The target is an anti-sigma factor antagonist from Phycisphaerae. The site is a largely helical surface, where hydrophobic side chains lie among polar and charged ones, and the binder is an antibody Fv. All structures and changes in binding described here are computational predictions, not experimental observations.

Target: MSELRTSTEMVPSARVEGDALVLSVRGEIDLHNSPELRTEVLDLLNKQSPKRLILNLGQVPYMDSSAIAVLVESLQKVRKSGGRVLLTDLQPRVKSLLEIARLGSIFVICKDEAEALTK

Starting Fv: VH: EVQLVESGGGLVQPGGSLRLSCAASGFTFSDYEMNWVRQAPGKGLEWVSYISDSGGEIYYADSVKGRFTISRDNAKNSLYLQMNSLRAEDTAVYYCAREMNLLKELPELTAMDYWGQGTLVTVSS VL: DIVMTQSPLSLPVTPGEPASISCRSSQSLKNRHFINLLDWYLQKPGQSPQLLIYLVSIRASGVPDRFSGSGSGTDFTLKISRVEAEDVGVYYCMQKAEGYTFGQGTRLEIK

Backbone model:
């Protein structure tokens, strides 16, 4: 397990655990701040080339379509190395968004990081 | 399960008209965007036309613009293609295809996830 | 207008061996959100086309995991890790960044 430095308050922590890159994300994510999230996530993906990108969304109370677009871009990026995107600790509004949209089938949804690390 | 059945194909002379139908079942037709895609004999696939779920947005390939009209009747679960001023190069199997959208706010995140069996249109003297 | 070019156009493969199909676009397929807008379709002999992979890398329902897609910008690849007899057919990529344009198709055959 290796702790990584992060450059934004939106990603308060990042670590490598085996072939997994594990990020904690914090705050409401919308059109105004999704570019900042995007830059941090893509920089870490480029450096680490993980098989699993695990995003802990436990401190994310809200996401809009711009936030979803960052997740889809991340999925296309991690697939270059044959990897997956796993989402954990979903709050009710974010969980509802994924259920109303047809997005629940393209991400791996886990209760917590421990479950994601067993995948 | 999901079914799309095209009909209305046949032999027609150049300059003639033909109306294709696509009957949908096994899903909520009014929730889905629809396309027509054609394939000339021995050739590849060519997109023809798109219609939104409500019918409010419509697009055509340049090759058919002004001659073909796409429409839908959500109460009858049916998609249509009216083809006028037909030319020999319009000879093809015509497929209707359902387009699934992952999220309405990102309208380009789509896929043509179910296709019909196709109906053959032959334009020949 | 976006031109889609596939290679090879004909791909004879021995069963059990891998296969790789290339699809190139004349311009980037990334949208305003940097998402690449490319799909793959398979048309088996005598059948209508079926969705195989969408948005570069997402397998359609029922598609075996021996199929994978990757790529970005103008260069995209479909891979089959072990070709089976049922994989015979014509593979089409399709861009959806500006209208819809199919590649010419790649005919996969058992040799």
């Amino acid at each position: 397990m290796s702790e990584l430095r992060t450059s934004t308050e939106m990603v308060p922590s990042a670590r490598v655990e085996g072939d997994a890159l594990v990020l904690s994300v914090r705050g409401e994510i919308d059109l105004h701040n999704s570019p900042e999230l995007r830059t941090e996530v893509l920089d870490l993906l480029n450096k680490q080339s993980p098989k699993r990108l695990i995003l802990n969304l436990g401190q994310v109370p809200y996401m809009d379509s711009s936030a979803i677009a960052v997740l889809v871009e991340s999925l296309q990026k991690v697939r270059k190395s044959g990897g997956r995107v796993l989402l954990t600790d979903l709050q009710p509004r974010v969980k509802s968004l994924l259920e109303i949209a047809r997005l629940g089938s393209i991400f791996v949804i886990c209760k917590d990081e421990a479950e994601a690390l067993t995948k | 399960e999901v079914q799309l059945v095209e009909s209305g194909g046949g032999l027609v002379q150049p300059g003639g008209s033909l109306r294709l139908s696509c009957a949908a079942s096994g899903f909520t037709f009014s929730d889905y965007e629809m396309n027509w895609v054609r394939q000339a004999p021995g050739k590849g696939l060519e997109w023809v036309s798109y219609i939104s779920d409500s019918g409010g947005e419509i697009y055509y390939a340049d090759s058919v613009k002004g001659r073909f009209t796409i429409s839908r009747d959500n109460a009858k679960n049916s998609l249509y293609l009216q083809m006028n001023s037909l030319r020999a190069e319009d000879t093809a199997v015509y497929y209707c295809a359902r387009e699934m959208n992952l999220l309405k706010e990102l309208p380009e995140l789509t896929a043509m996830d179910y296709w019909g069996q196709g109906t053959l249109v032959t334009v020949s003297s | 207008d976006i031109v889609m070019t596939q290679s090879p156009l004909s791909l004879p493969v021995t069963p059990g061996e891998p296969a790789s199909i290339s699809c190139r676009s004349s311009q980037s397929l990334k949208n305003r959100h940097f998402i690449n807008l490319l799909d793959w379709y398979l048309q088996k002999p005598g059948q209508s086309p079926q969705l195989l992979i969408y948005l570069v890398s997402i397998r359609a329902s029922g598609v075996p995991d021996r199929f994978s897609g990757s790529g970005s910008g103008t260069d995209f690849t479909l891979k089959i890790s072990r070709v089976e007899a049922e994989d015979v057919g014509v593979y089409y990529c399709m861009q959806k960044a500006e209208g819809y344009t199919f590649g010419q198709g790649t005919r996969l055959e058992i040799k």

Antibody residues are labelled heavy or light and numbered sequentially along each chain.

## Step 1: heavy 106, light 58

We begin with heavy Leu106Ser/light Ile58Trp. The leucine, in CDR-H3, packs against target Ser65 and Ala69, and the isoleucine, in CDR-L2, against target Leu75 and Ile106. Probably, the pair leaves the binder holding the target far less tightly. No reliable pose emerges. Serine may give up too much packing, or tryptophan may crowd its neighbours.

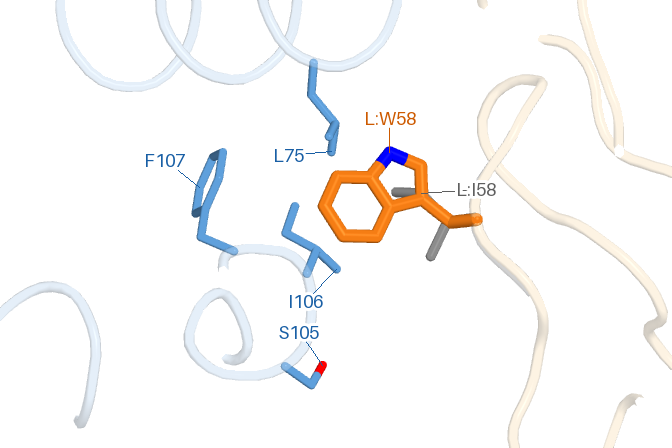
Light Ile58Trp is overlaid on the earlier pose near target Leu75, Ser105, Ile106 and Phe107, with the old side chain gray, the new orange and the target blue. Here and below, any dashes link polar atoms that lie close in one sampled model; the description keeps to bonds found in a majority of the models.

## Step 2: light 35

Light Ile35Pro replaces a CDR-L1 residue lying against target Ala69, Val72 and Glu73. Predicted binding is much lower, with no settled placement. Proline likely loses isoleucine's hydrophobic reach, and may also distort the loop.

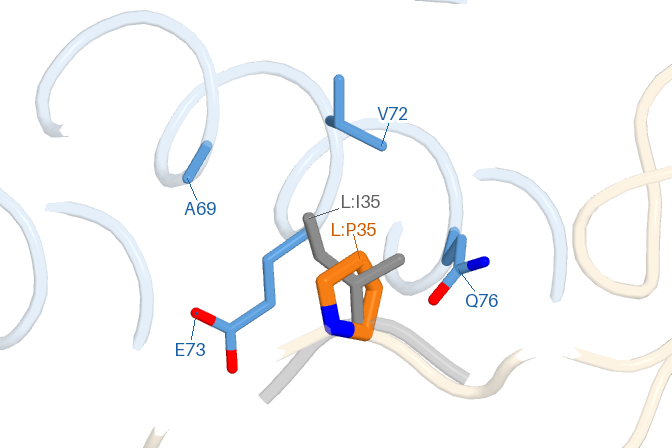
Light Ile35Pro is overlaid on the earlier pose beside target Ala69, Val72, Glu73 and Gln76.

## Step 3: heavy 100, light 56

In heavy Met100Phe/light Val56Gln, the methionine only grazes target Arg102, while the valine rests on target Gln76. If we introduce both, we expect tighter binding, and this becomes the current lead. Phenylalanine now packs on Arg102 and glutamine stays against Gln76, although heavy Asn101 loses its backbone hydrogen bond to Arg102. An aromatic ring suits arginine's flat, charged end, and glutamine suits a polar neighbour, so either could be responsible.

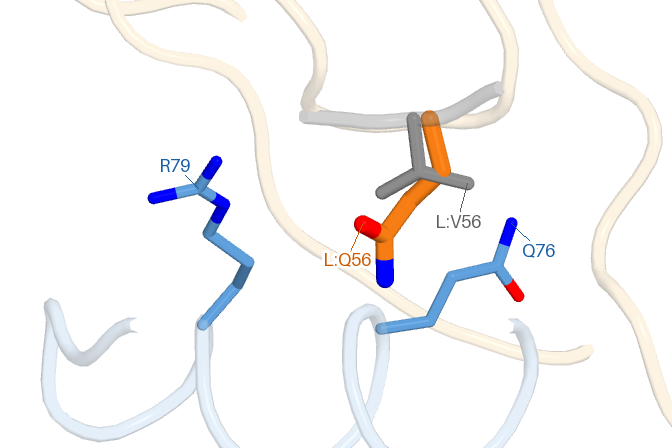
Light Val56Gln is shown with target Gln76 and Arg79.

## Step 4: heavy 109, light 55

Next is heavy Leu109Gln/light Leu55Ser. The heavy leucine touches target Val72, and the light one makes a backbone hydrogen bond to target Gln76. Modelled binding goes down sharply against the current lead, leaving no dependable pose. An amide is a poor partner for valine, though the serine may be just as costly.

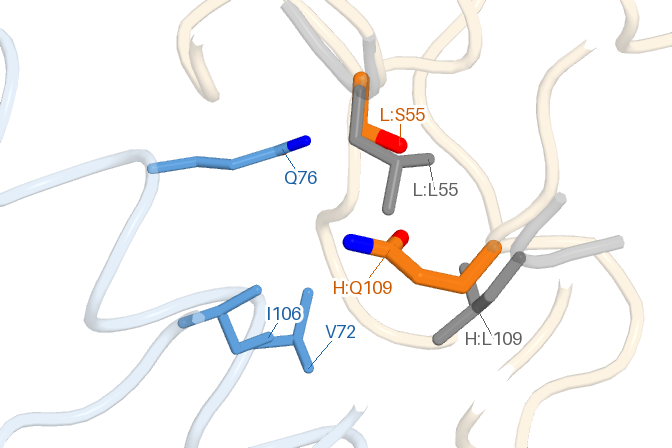
Heavy Leu109Gln/light Leu55Ser is overlaid on the earlier pose with target Val72, Gln76 and Ile106.

## Step 5: light 35 and 36

Light Ile35Met/Asn36Val alters the isoleucine on target Ala69, Val72 and Glu73, and an asparagine that hydrogen-bonds to target Gln76 through both backbone and side chain. In this variant, the predicted interaction is greatly weakened and the placement uncertain. Valine cannot make the side-chain bond, and flexible methionine may fit less snugly than isoleucine.

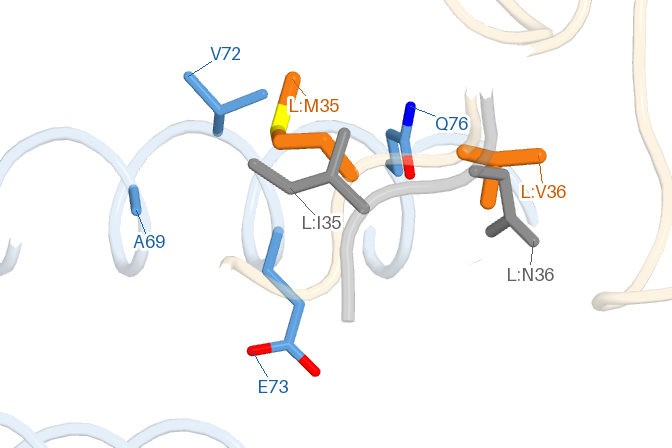
Light Ile35Met/Asn36Val is overlaid on the earlier pose near target Ala69, Val72, Glu73 and Gln76.

## Step 6: heavy 105, light 34

Heavy Glu105Val/light Phe34Val changes a glutamate touching target Ser65 and a ring lying on target Arg38 and Glu73. The Fv probably binds far less tightly, and no convincing complex forms. Valine may be too short to span those two long side chains, but losing the glutamate could also matter.

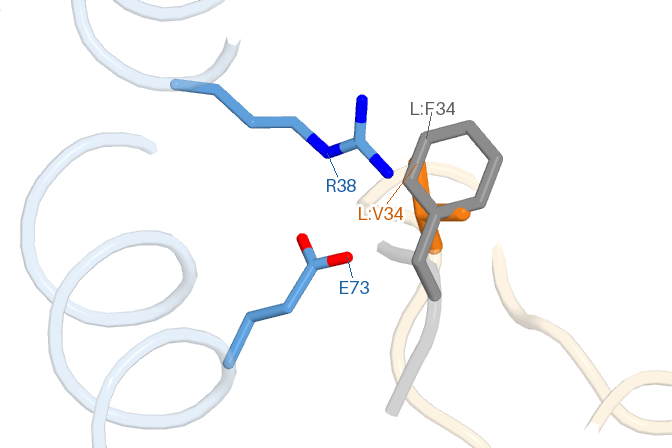
Light Phe34Val is shown with target Arg38 and Glu73.

## Step 7: light 36 and 57

With light Asn36Lys/Ser57Gln, we replace the asparagine bonded to target Gln76 and a serine set against target Arg79. Computed binding is much lower, and the pose is unresolved. Both new side chains are longer and may not fit, and lysine brings positive charge toward an already basic stretch.

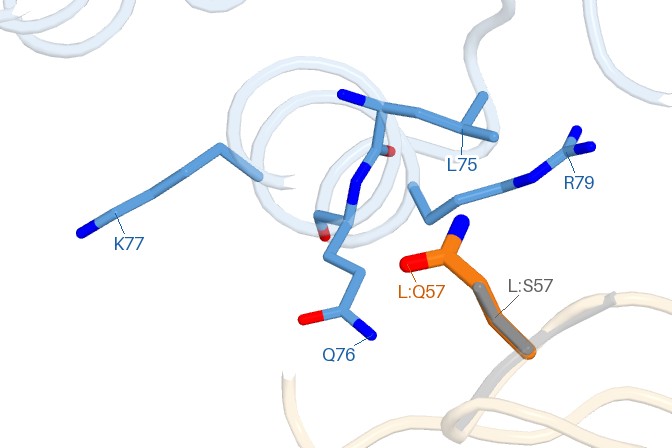
Light Ser57Gln is overlaid on the earlier pose by target Leu75, Gln76, Lys77 and Arg79.

## Step 8: heavy 102, light 34

In heavy Leu102Phe/light Phe34Ser, the leucine packs on target Arg102, and the phenylalanine on target Arg38 and Glu73. Introducing both, we expect far looser binding, and no trustworthy pose appears. As in step 6, removing the light-chain ring is a plausible cause, but again a second replacement clouds the reading.

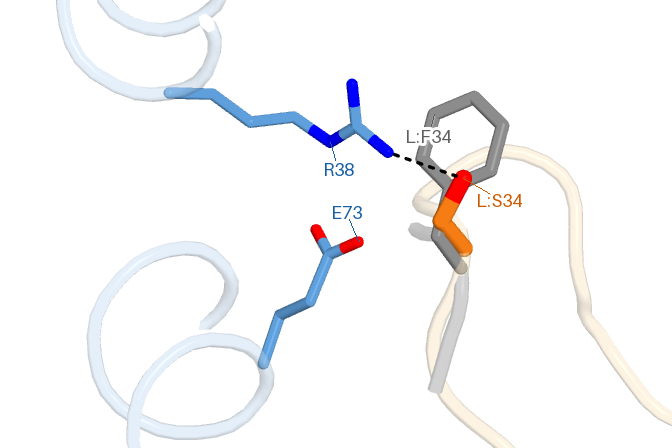
Light Phe34Ser is shown with target Arg38 and Glu73.

## Step 9: light 35 and 58

Light Ile35Gly/Ile58Val trims two isoleucines, one on target Ala69, Val72 and Glu73, the other on target Leu75 and Ile106. Predicted binding drops steeply, with no secure placement. Glycine removes a whole side chain and valine just one carbon, so I suspect the glycine more.

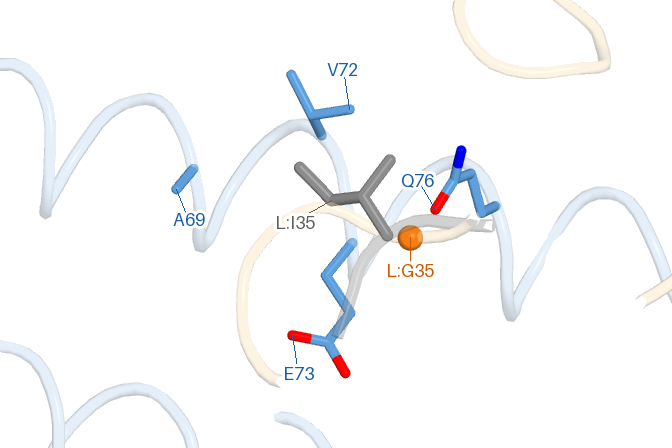
Light Ile35Gly is shown with target Ala69, Val72, Glu73 and Gln76.

## Step 10: light 55 and 57

Light Leu55Tyr/Ser57Ala changes the residue whose backbone bonds to target Gln76 and the serine against target Arg79. The modelled interaction is severely weakened, and the Fv has no clear position. Tyrosine's bulk might displace the loop, or the serine hydroxyl might be needed.

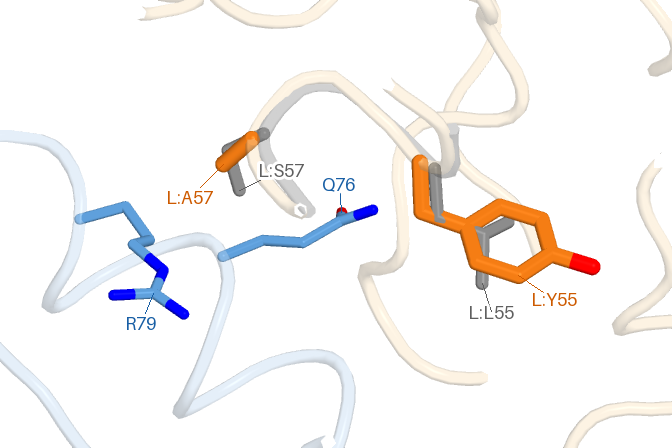
Light Leu55Tyr/Ser57Ala is overlaid on the earlier pose beside target Gln76 and Arg79.

## Step 11: heavy 103, light 36

Heavy Leu103Gln/light Asn36His replaces a leucine on target Ser65 and Ile68, along with the asparagine bonded to target Gln76. Probably, this leaves the Fv binding much less tightly. The pose is again doubtful. Glutamine puts a polar group on a largely hydrophobic patch, and histidine may not reproduce asparagine's bonding geometry.

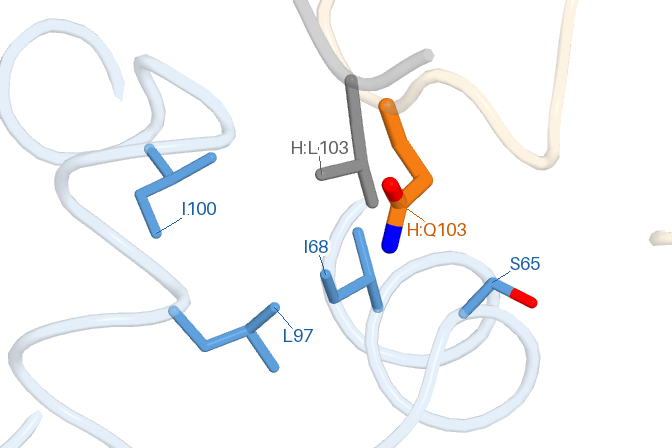
Heavy Leu103Gln is shown with target Ser65, Ile68, Leu97 and Ile100.

## Step 12: light 55

Light Leu55Met stands alone, at a residue that meets target Gln76 through its backbone. Predicted binding is far lower, without a reliable pose. The contacts do not explain this, since methionine has the same backbone. With serine and tyrosine also appearing in poor variants, perhaps leucine's particular shape holds the loop in place.

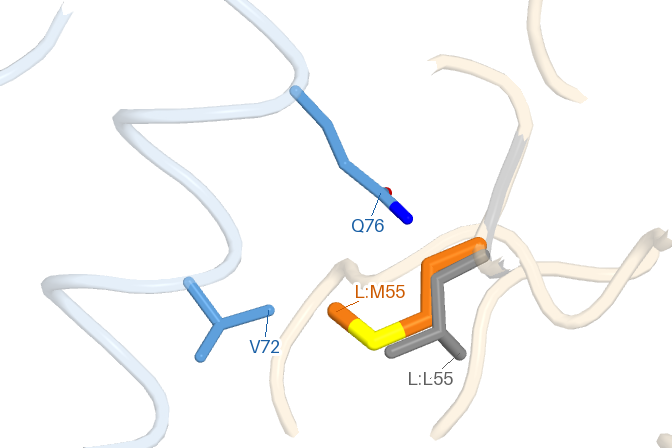
Light Leu55Met is overlaid on the earlier pose near target Val72 and Gln76.

## Step 13: light 33 and 97

In light His33Gln/Ala97Leu, the histidine touches target Ala69, while the alanine, in CDR-L3, has no persistent target contact. With both introduced, we expect tighter binding, and the current lead takes them on. Glutamine keeps the Ala69 contact and leucine stays clear of the target. Elsewhere, light Gln56 gains a hydrogen bond to the backbone of target Gln76. The benefit may be indirect, through a shift in the loops, and cannot be assigned to either replacement.

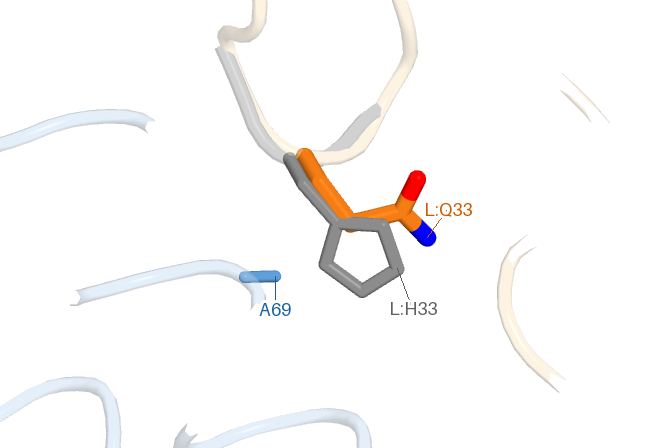
Light His33Gln is shown with target Ala69.

## Step 14: light 35

Now light Ile35Gly comes by itself, where the isoleucine of the current lead packs on target Ala69 and Val72. Computed binding falls sharply, and no firm pose remains. Glycine alone therefore suffices, likely because it strips away hydrophobic packing and loosens the loop.

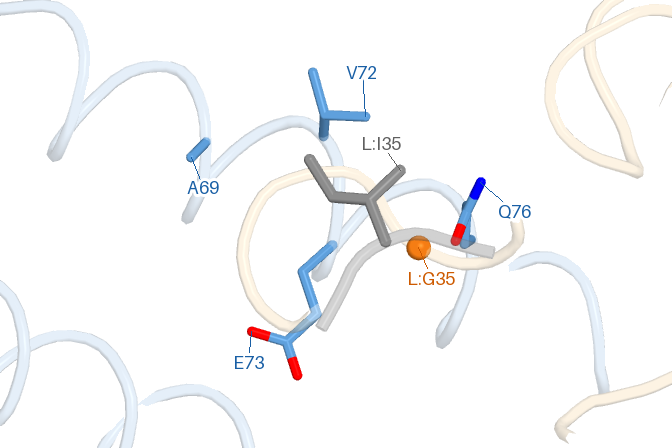
Light Ile35Gly is overlaid on the earlier pose with target Ala69, Val72, Glu73 and Gln76.

## Step 15: heavy 103

Heavy Leu103Trp replaces a leucine that here touches target Ser65, Ile68 and Ala101. The predicted interaction is strengthened, and the replacement is kept. Tryptophan retains those contacts and adds target Asp64, Leu97 and Leu103, while heavy Glu105 leaves target Ser65. The broad indole ring apparently fills a hydrophobic patch that leucine only partly covers.

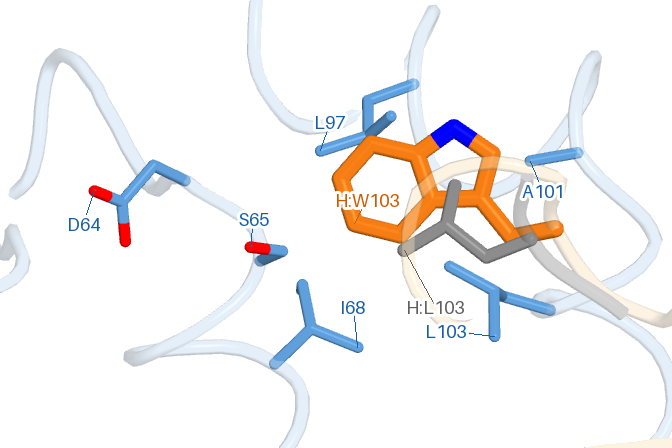
Heavy Leu103Trp is shown with target Asp64, Ser65, Ile68, Leu97, Ala101 and Leu103.

## What the target wants

The best design carries heavy Met100Phe/Leu103Trp and light His33Gln/Val56Gln/Ala97Leu. It is predicted to bind far better than the starting Fv, with a confidently modelled interface.

Final Fv: VH: EVQLVESGGGLVQPGGSLRLSCAASGFTFSDYEMNWVRQAPGKGLEWVSYISDSGGEIYYADSVKGRFTISRDNAKNSLYLQMNSLRAEDTAVYYCAREFNLWKELPELTAMDYWGQGTLVTVSS VL: DIVMTQSPLSLPVTPGEPASISCRSSQSLKNRQFINLLDWYLQKPGQSPQLLIYLQSIRASGVPDRFSGSGSGTDFTLKISRVEAEDVGVYYCMQKLEGYTFGQGTRLEIK

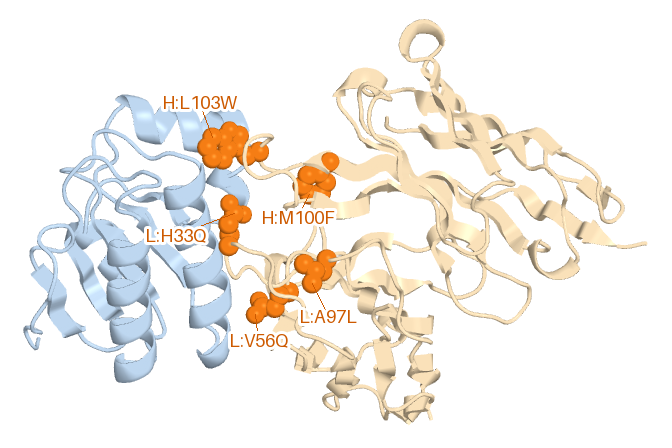
The final complex shows the target in pale blue and the binder in pale orange, with side chains that differ from the start as orange spheres.

The predictions favor hydrophobic coverage of the target's helices. The clearest cases, each tested alone, are tryptophan at heavy 103, over target Ile68, Leu97, Ala101 and Leu103, and isoleucine at light 35, on target Ala69 and Val72. Heavy Leu102, Leu106 and Leu109 and light Ile58 extend this packing.

Around it, the favored design sets aromatic rings against arginines: heavy Phe100 on target Arg102, which also hydrogen-bonds to heavy Tyr32, and light Phe34 on target Arg38. Target Gln76 takes hydrogen bonds from the amides of light Asn36 and Gln56 and the backbone of light Leu55, while the small light Ser57 sits against target Arg79.

The predictions argue most directly against glycine or proline at light 35 and methionine at light 55. Less certainly, since the evidence comes from paired replacements, they also disfavor shrinking light Phe34, replacing light Asn36 or Ser57, and putting polar side chains at heavy 103, 106 or 109.